# Designing a nanobody against a TOBE domain protein

The target is a TOBE domain-containing protein from Hydrogenimonas sp.: MNRIPATLTRIETFEGVSQLFFDADGTSLTMVGLELPKGAKVGATVTLGIKATHIIPARDIPEEMAISNALPVHIETIEKGHILSVVILRFDEIPLEAIVPADIFESLGLQENEKGYALFQASELSILEILP

The starting binder is a 122-residue nanobody: QVQLVESGGGVVQAGGSLRLSCAASGSFSSIAFMAWYRQAPGNVRRLVAAIGSDLSDKNYEDSVRGRFTISRDNAENTVSLQMNSLKPEDTAIYYCNVVYIPRGKYVYASSWGQGTQVTVSS

In silico complex, binder last:
């Protein structure tokens, strides 16, 4: 589970569905869910979670695709396996792990130390903890 | 890409008032919300207030509630912060922020102003 520190900046709730917005070191992230975690209020410091298998490494933000979240990253390490590659991405000083099919990632042509994006859907982001 | 132009900062005596303004321009599909942050020397940037596209949908940090009022003009894409009953602890650089959906890309992005200094003397 990848962990991203952030500040809760906005909450919008309608008919049992909530959309939350966060600031992570100047980058906006959003989450959607059915329950608002206890202690979630605007201004709260939180730890956000995203699974390694839900991060889509990309060279660019795609056109005409409803993705919601894009973190600017650089490729730090590529550990190529037979079926899966483990890619370490870096968002500022925060390491993120992505697990992707090896041949698809290789076809992307991204190399270590290149810039790219970590893409993920608002429904795959979660609050792991809310700090006092 | 959205450009933000801030105005209204300055020096004021404690108990006084200031009004900050910020206009957003550029290429976007929609603006999800606009906000003001502030950063005192040696501290991290912190949220002061935010306002959604529904103009009654406002959020305030507790320390400014009742003293500051955020407002937004959707026709001009301008956010303002009326700051009353100012205290020395309100001294900071105030930053305008917009969270928006860029044209042709379906993610949320943010842009930041360069900041405007507010100094409240005792």

Residues are numbered sequentially along each chain, without an antibody numbering scheme. Every structure and outcome here is a computer prediction, and nothing has been measured in a lab.

The site has two parts. Target strands present Arg10, Gln19, Phe21, Ser28 and Thr30, which are met by the binder's Phe33 (CDR1), Asp57 (CDR2), and Val99 and Tyr108 (CDR3). A target loop running from Ile61 to Ser68 lies alongside binder residues 105 to 108 of CDR3.

Each variant is compared with the parent sequence, meaning the best design so far.

## Aspartate 57 to valine, tyrosine 108 to phenylalanine

What happens when aspartate 57 goes to valine and tyrosine 108 to phenylalanine?

Result: The variant ranks far worse, with no reliable pose. In the parent, Asp57 forms a salt bridge with target Arg10, while Tyr108 hydrogen-bonds to target Gln19 and rests against Phe21 and Thr30. The swaps remove both the charge and the hydroxyl, so their effects cannot be separated.

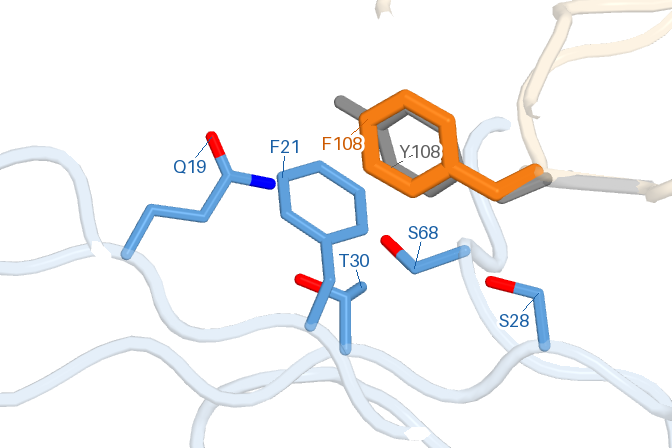
Tyrosine 108 to phenylalanine, overlaid on the parent's pose, with the old side chain gray, the new one orange and target Gln19, Phe21 and Thr30 blue. Throughout, dashed lines are the polar contacts of just the one model drawn; the description keeps to bonds found in a majority of the models.

## Valine 107 to threonine

How does valine 107 to threonine, in CDR3, affect the design?

Result: It comes out far behind in the prediction, and the binder cannot be placed with confidence. Val107 nestles among target Ile61, Ile67, Ser68 and Ala70. Threonine has a similar shape but trades a methyl for a hydroxyl, which is probably costly to bury in these mostly nonpolar surroundings.

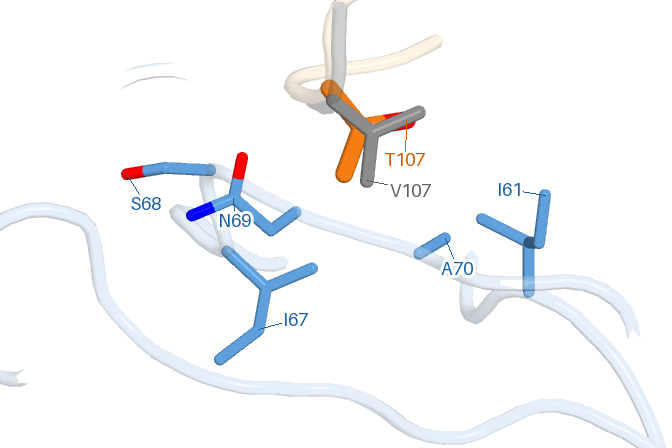
Valine 107 to threonine, with target Ile61, Ile67, Ser68 and Ala70.

## Tyrosine 108 to histidine

What does tyrosine 108 to histidine do?

Result: The modelled interaction gets much weaker, and the pose becomes uncertain. Histidine is aromatic too, but shorter and more polar. It plausibly cannot cover target Phe21 and Thr30 and also reach Gln19, as tyrosine does.

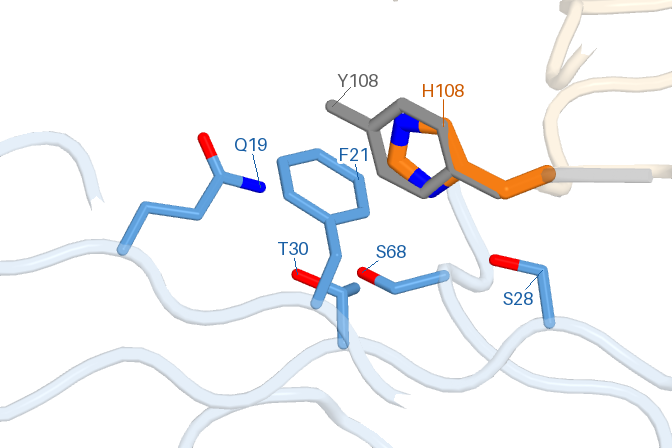
Tyrosine 108 to histidine, with target Gln19, Phe21 and Thr30.

## Tyrosine 106 to histidine, tyrosine 108 to histidine

What follows from tyrosine 106 to histidine together with tyrosine 108 to histidine?

Result: The pair ranks far worse and yields no dependable pose. The parent's Tyr106 lies against target Glu64 and Met65, and its backbone hydrogen-bonds to those of Ile67 and Ser68. Since His108 alone causes a large drop, this says little about position 106.

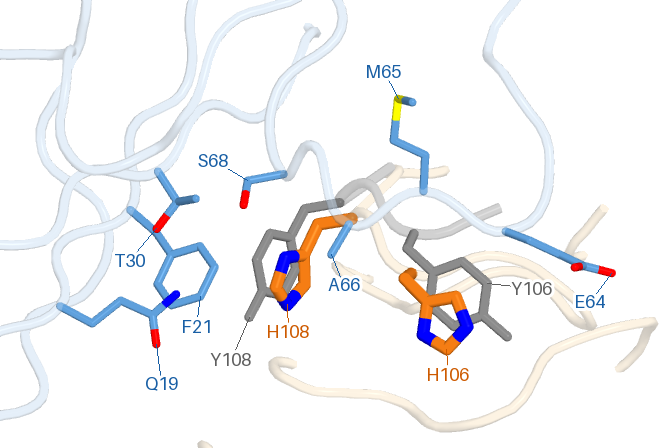
Tyrosines 106 and 108 to histidine, overlaid on the parent's pose, with target Gln19, Phe21, Glu64 and Met65.

## Phenylalanine 33 to aspartate

How does the binder fare with phenylalanine 33 to aspartate in CDR1?

Result: It ranks worse, and its placement is unclear. Phe33 leans on target Arg10 and Phe21. Aspartate could in principle pair with the arginine, but a short, charged side chain probably makes a poor substitute for that nonpolar packing.

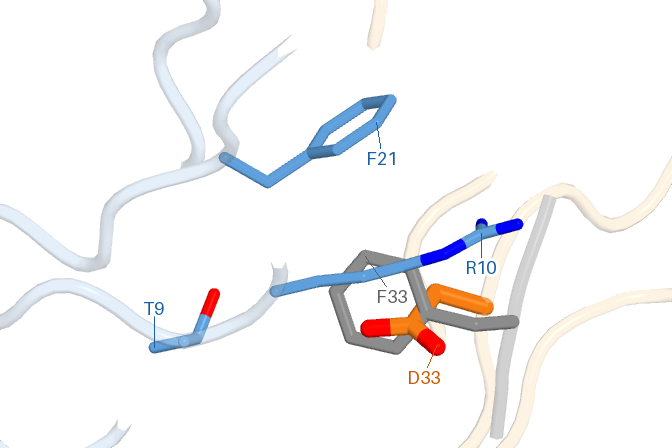
Phenylalanine 33 to aspartate, with target Thr9, Arg10 and Phe21.

## Phenylalanine 33 to leucine, tyrosine 108 to lysine

What about phenylalanine 33 to leucine with tyrosine 108 to lysine?

Result: This variant falls far behind in the prediction, without a trustworthy pose. Both binder rings that touch target Phe21 are gone, and one gives way to a flexible, charged chain. Leucine is not tested alone, so its share of the loss is unknown.

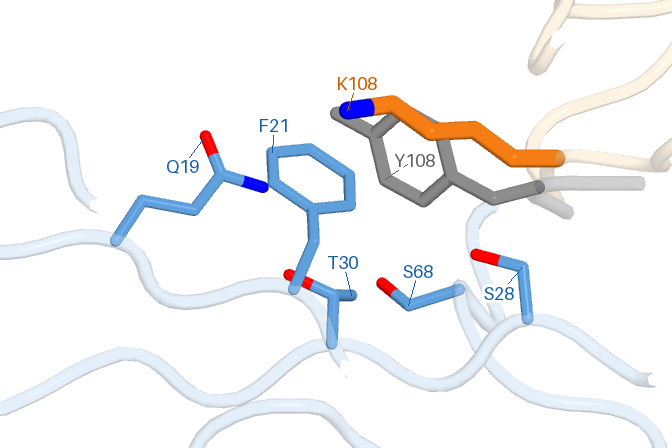
Tyrosine 108 to lysine, overlaid on the parent's pose, with target Gln19, Phe21 and Thr30.

## Phenylalanine 33 to methionine

What is the effect of phenylalanine 33 to methionine?

Result: The variant comes out ahead in the prediction and becomes the parent sequence. Where Phe33 touched target Arg10 and Phe21, Met33 touches Thr9 and Arg10. The backbone of neighbouring binder Ala32 also gains a hydrogen bond to Arg10. A flexible, nonpolar side chain may let CDR1 settle more comfortably against this strand.

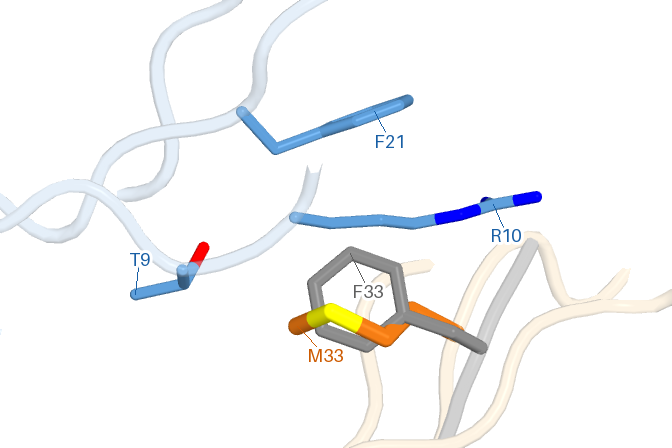
Phenylalanine 33 to methionine, with target Thr9, Arg10 and Phe21.

## Serine 53 to tyrosine

What happens with serine 53 to tyrosine in CDR2?

Result: The modelled interaction gets far weaker, and no clear pose emerges. Ser53 only grazes target Arg10, so lost contacts do not explain the drop. A large ring may crowd that arginine or distort CDR2.

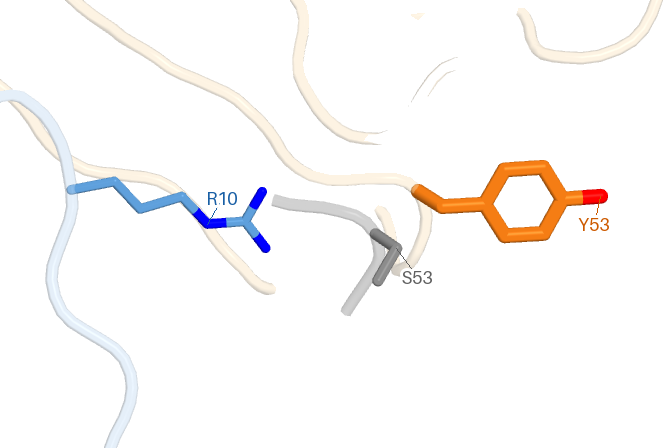
Serine 53 to tyrosine, with target Arg10.

## Tyrosine 106 to glycine

How does tyrosine 106 to glycine change things?

Result: It ranks better, and Gly106 joins Met33 in the parent sequence. The ring's packing against target Glu64 and Met65 disappears, but the backbone keeps its hydrogen bonds to Ile67 and Ser68 and adds one to Met65. Next door, binder Lys105 gains a salt bridge with target Glu63 and a hydrogen bond to the Ile61 backbone. Glycine's small size and flexibility seem to let the two loops fit more closely.

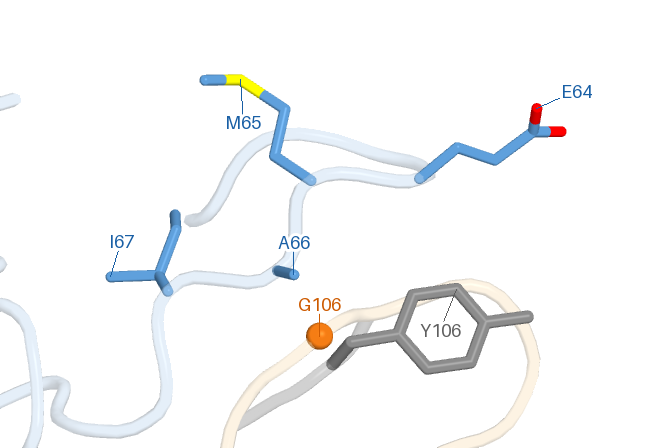
Tyrosine 106 to glycine, with target Glu64, Met65, Ala66 and Ile67.

## Methionine 33 to phenylalanine

With Gly106 in place, what does methionine 33 to phenylalanine do?

Result: The variant ranks worse, so Met33 stays. The ring regains target Phe21 and gives up Thr9, while binder Val99 loses its own contact with Phe21. The two binder side chains may be competing for that surface.

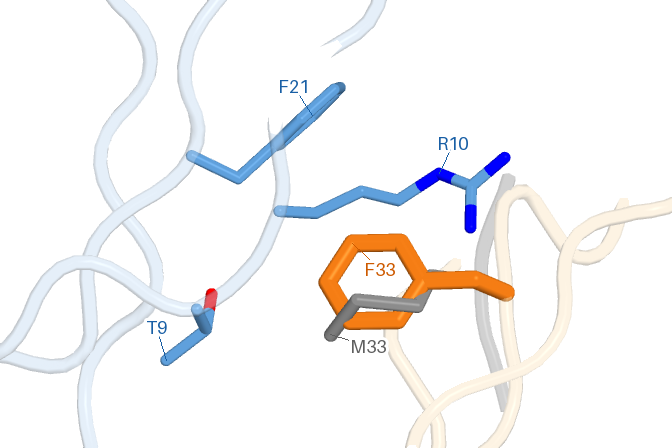
Methionine 33 to phenylalanine, with target Thr9, Arg10 and Phe21.

## Lysine 105 to tyrosine, tyrosine 108 to glutamine

What comes of lysine 105 to tyrosine plus tyrosine 108 to glutamine?

Result: The design ranks far worse and adopts a different pose. Tyr105 makes no lasting contact, whereas lysine held target Ile61 and Glu63. Gln108 abandons tyrosine's partners, including the backbone bond to target Ser68. It instead hydrogen-bonds to Thr9 and the Phe22 backbone and touches Ser28, an arrangement that evidently does not compensate.

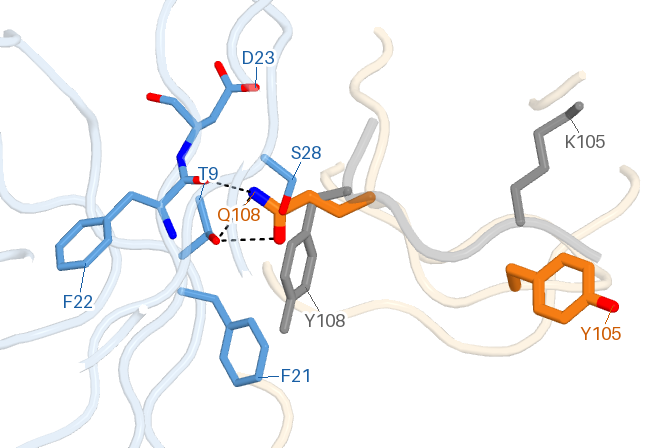
Tyrosine 108 to glutamine and lysine 105 to tyrosine, with the old binder overlaid on the new pose beside target Thr9, Phe22 and Ser28.

## Lysine 105 to tyrosine

What does lysine 105 to tyrosine do by itself?

Result: The prediction is about level, and the parent keeps Lys105. Tyrosine loses the salt bridge to target Glu63 and the hydrogen bond to Ile61, but lies along Ile61, Pro62 and Glu63. Packing appears to stand in for the polar contacts, which points to Gln108 as the main cause of the previous drop.

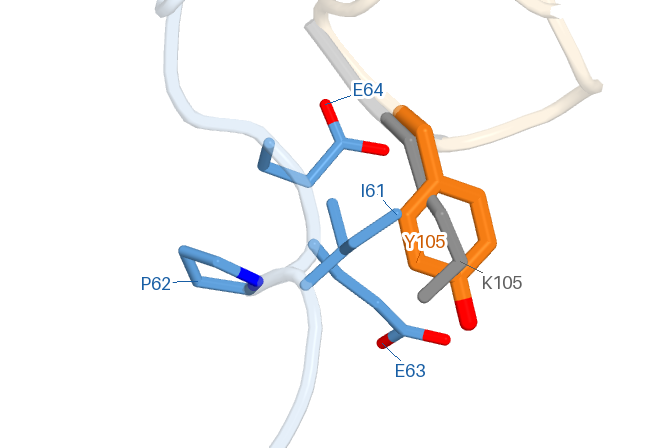
Lysine 105 to tyrosine, with target Ile61, Pro62 and Glu63.

## Aspartate 57 to histidine, tyrosine 108 to alanine

How do aspartate 57 to histidine and tyrosine 108 to alanine fare together?

Result: They come out far behind in the prediction, leaving the pose unresolved. Histidine removes a negative charge that sits near the target's like-charged Glu12, but also forfeits the salt bridge to Arg10. Alanine strips away the ring that covers target Phe21. Either swap could be responsible.

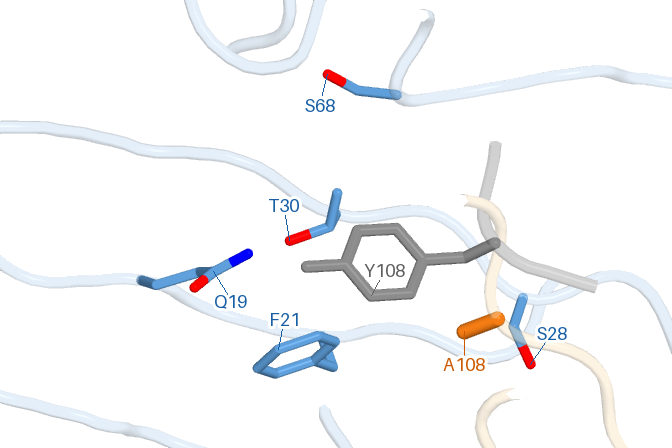
Tyrosine 108 to alanine, with target Gln19, Phe21 and Thr30.

## Tyrosine 108 to histidine, with Met33 and Gly106

What does tyrosine 108 to histidine do in the current parent?

Result: The modelled interaction gets weaker, though this time a pose holds. His108 still touches target Phe21 and Thr30 and keeps the backbone bond to Ser68. The hydrogen bond to Gln19 and the packing against Ser68 are missing, suggesting that tyrosine's length and hydroxyl matter.

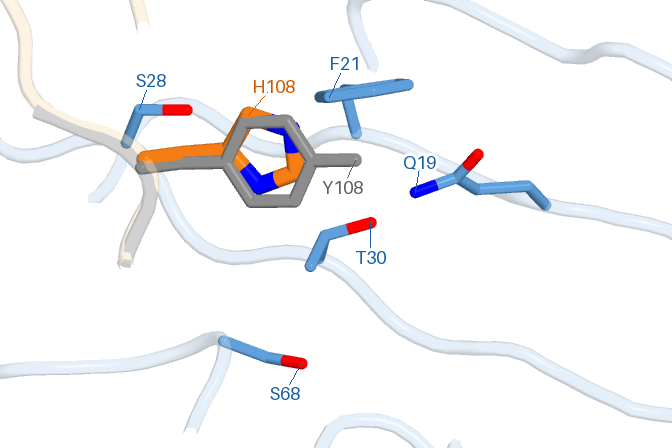
Tyrosine 108 to histidine, with target Gln19, Phe21, Thr30 and Ser68.

## Glycine 106 to leucine

What follows from glycine 106 to leucine?

Result: The variant ranks far worse. Leucine adds packing against target Glu64, Met65 and Ala66, but the backbone bond to Met65 is lost. So are the backbone bond from binder Gly104 to target Glu64 and the salt bridge from binder Lys105 to target Glu63. As with tyrosine here, bulk seems to obstruct the close pairing of the loops.

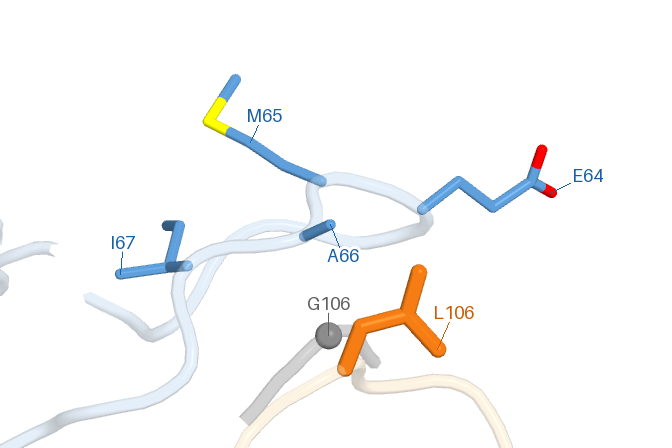
Glycine 106 to leucine, with target Glu64, Met65 and Ala66.

## Lysine 105 to arginine, tyrosine 108 to histidine

What if lysine 105 to arginine accompanies tyrosine 108 to histidine?

Result: The modelled interaction gets much weaker. Arg105 keeps the salt bridge to target Glu63 but not the hydrogen bond to the Ile61 backbone, and His108 again misses target Gln19. The drop exceeds that of His108 alone, so arginine probably adds a cost in this setting.

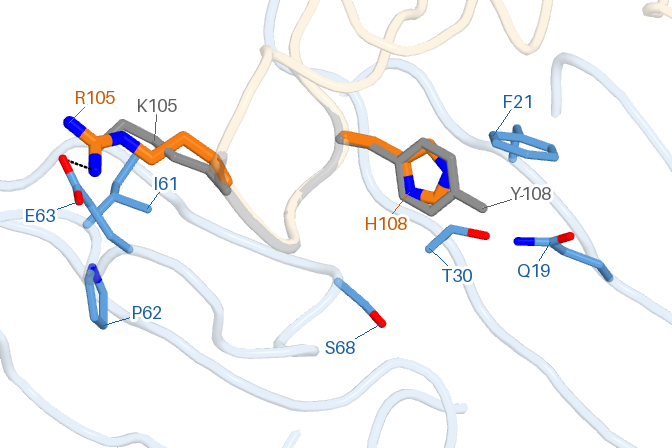
Tyrosine 108 to histidine and lysine 105 to arginine, with target Gln19, Phe21, Ile61 and Glu63.

## Valine 99 to leucine

How does valine 99 to leucine, near the start of CDR3, turn out?

Result: It lands far behind in the prediction. Val99 touches target Phe21 and Ser28, while leucine keeps only Phe21. Farther along, binder Val107 loses contact with target Ile67, hinting that the longer side chain shifts CDR3.

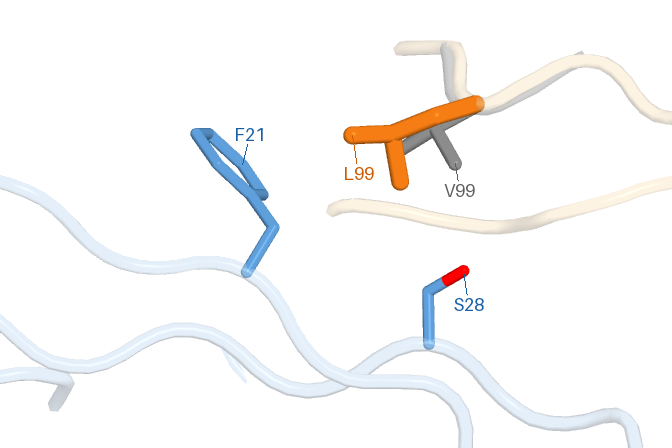
Valine 99 to leucine, with target Phe21 and Ser28.

## Alanine 32 to arginine, methionine 33 to phenylalanine

What happens with alanine 32 to arginine and methionine 33 to phenylalanine in CDR1?

Result: The variant ranks better, and both swaps are kept. Ala32 only brushed target Arg10 and Phe21, but Arg32 forms a salt bridge with Glu12, hydrogen-bonds to Gln19 and lies against Phe21. Phe33 trades target Thr9 for Phe21. In CDR2, the Asp57 backbone and Asn59 gain hydrogen bonds to target Arg10, and Asn59 adds one to the Thr9 backbone. Because Phe33 alone ranks worse in this parent, the gain most likely comes from Arg32.

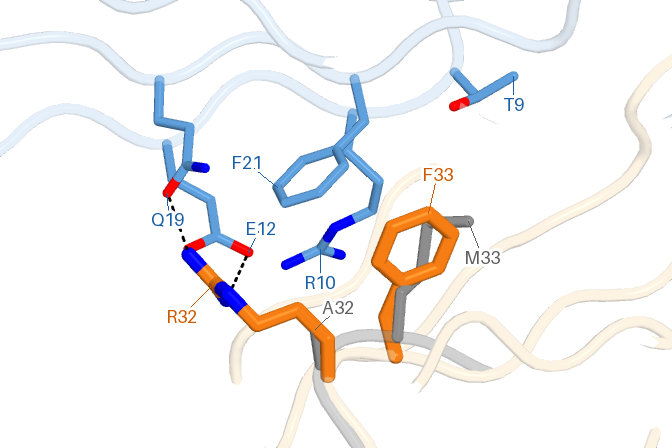
Alanine 32 to arginine and methionine 33 to phenylalanine, with target Arg10, Glu12, Gln19 and Phe21.

## The final design

The best design overall is: QVQLVESGGGVVQAGGSLRLSCAASGSFSSIRFMAWYRQAPGNVRRLVAAIGSDLSDKNYEDSVRGRFTISRDNAENTVSLQMNSLKPEDTAIYYCNVVYIPRGKGVYASSWGQGTQVTVSS

It differs from the start by alanine 32 to arginine and tyrosine 106 to glycine, since position 33 has returned to phenylalanine. It ranks far better than the starting design, and its interface is predicted with confidence.

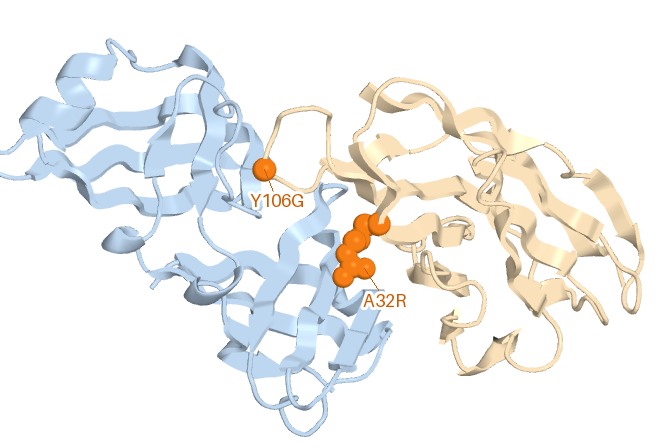
The final complex, with the target pale blue, the binder pale orange and the side chains that differ from the start as orange spheres.

## What does this target want from a binder?

Along the target's Ile61 to Ser68 loop, the predictions favor close backbone pairing, with glycine at binder position 106 and nonpolar valine at 107. Position 105 accepts either lysine's polar contacts or tyrosine's packing.

Around target Phe21, they favor tyrosine at binder position 108, whose hydroxyl reaches Gln19, and compact valine at 99. Every variant that replaces Tyr108 ranks worse. Arginine suits position 32, where it is long enough to engage target Glu12, Gln19 and Phe21 at once.

Beside target Arg10, they favor a nonpolar side chain at binder position 33. Methionine leads phenylalanine next to Ala32 but is untested next to Arg32. Binder Asp57 and Asn59 supply polar partners for the target's arginine, although neither is tested alone.

The changes to avoid, by these predictions, are bulk at binder positions 53, 99 and 106, a hydroxyl at 107, a negative charge at 33, and replacing Tyr108.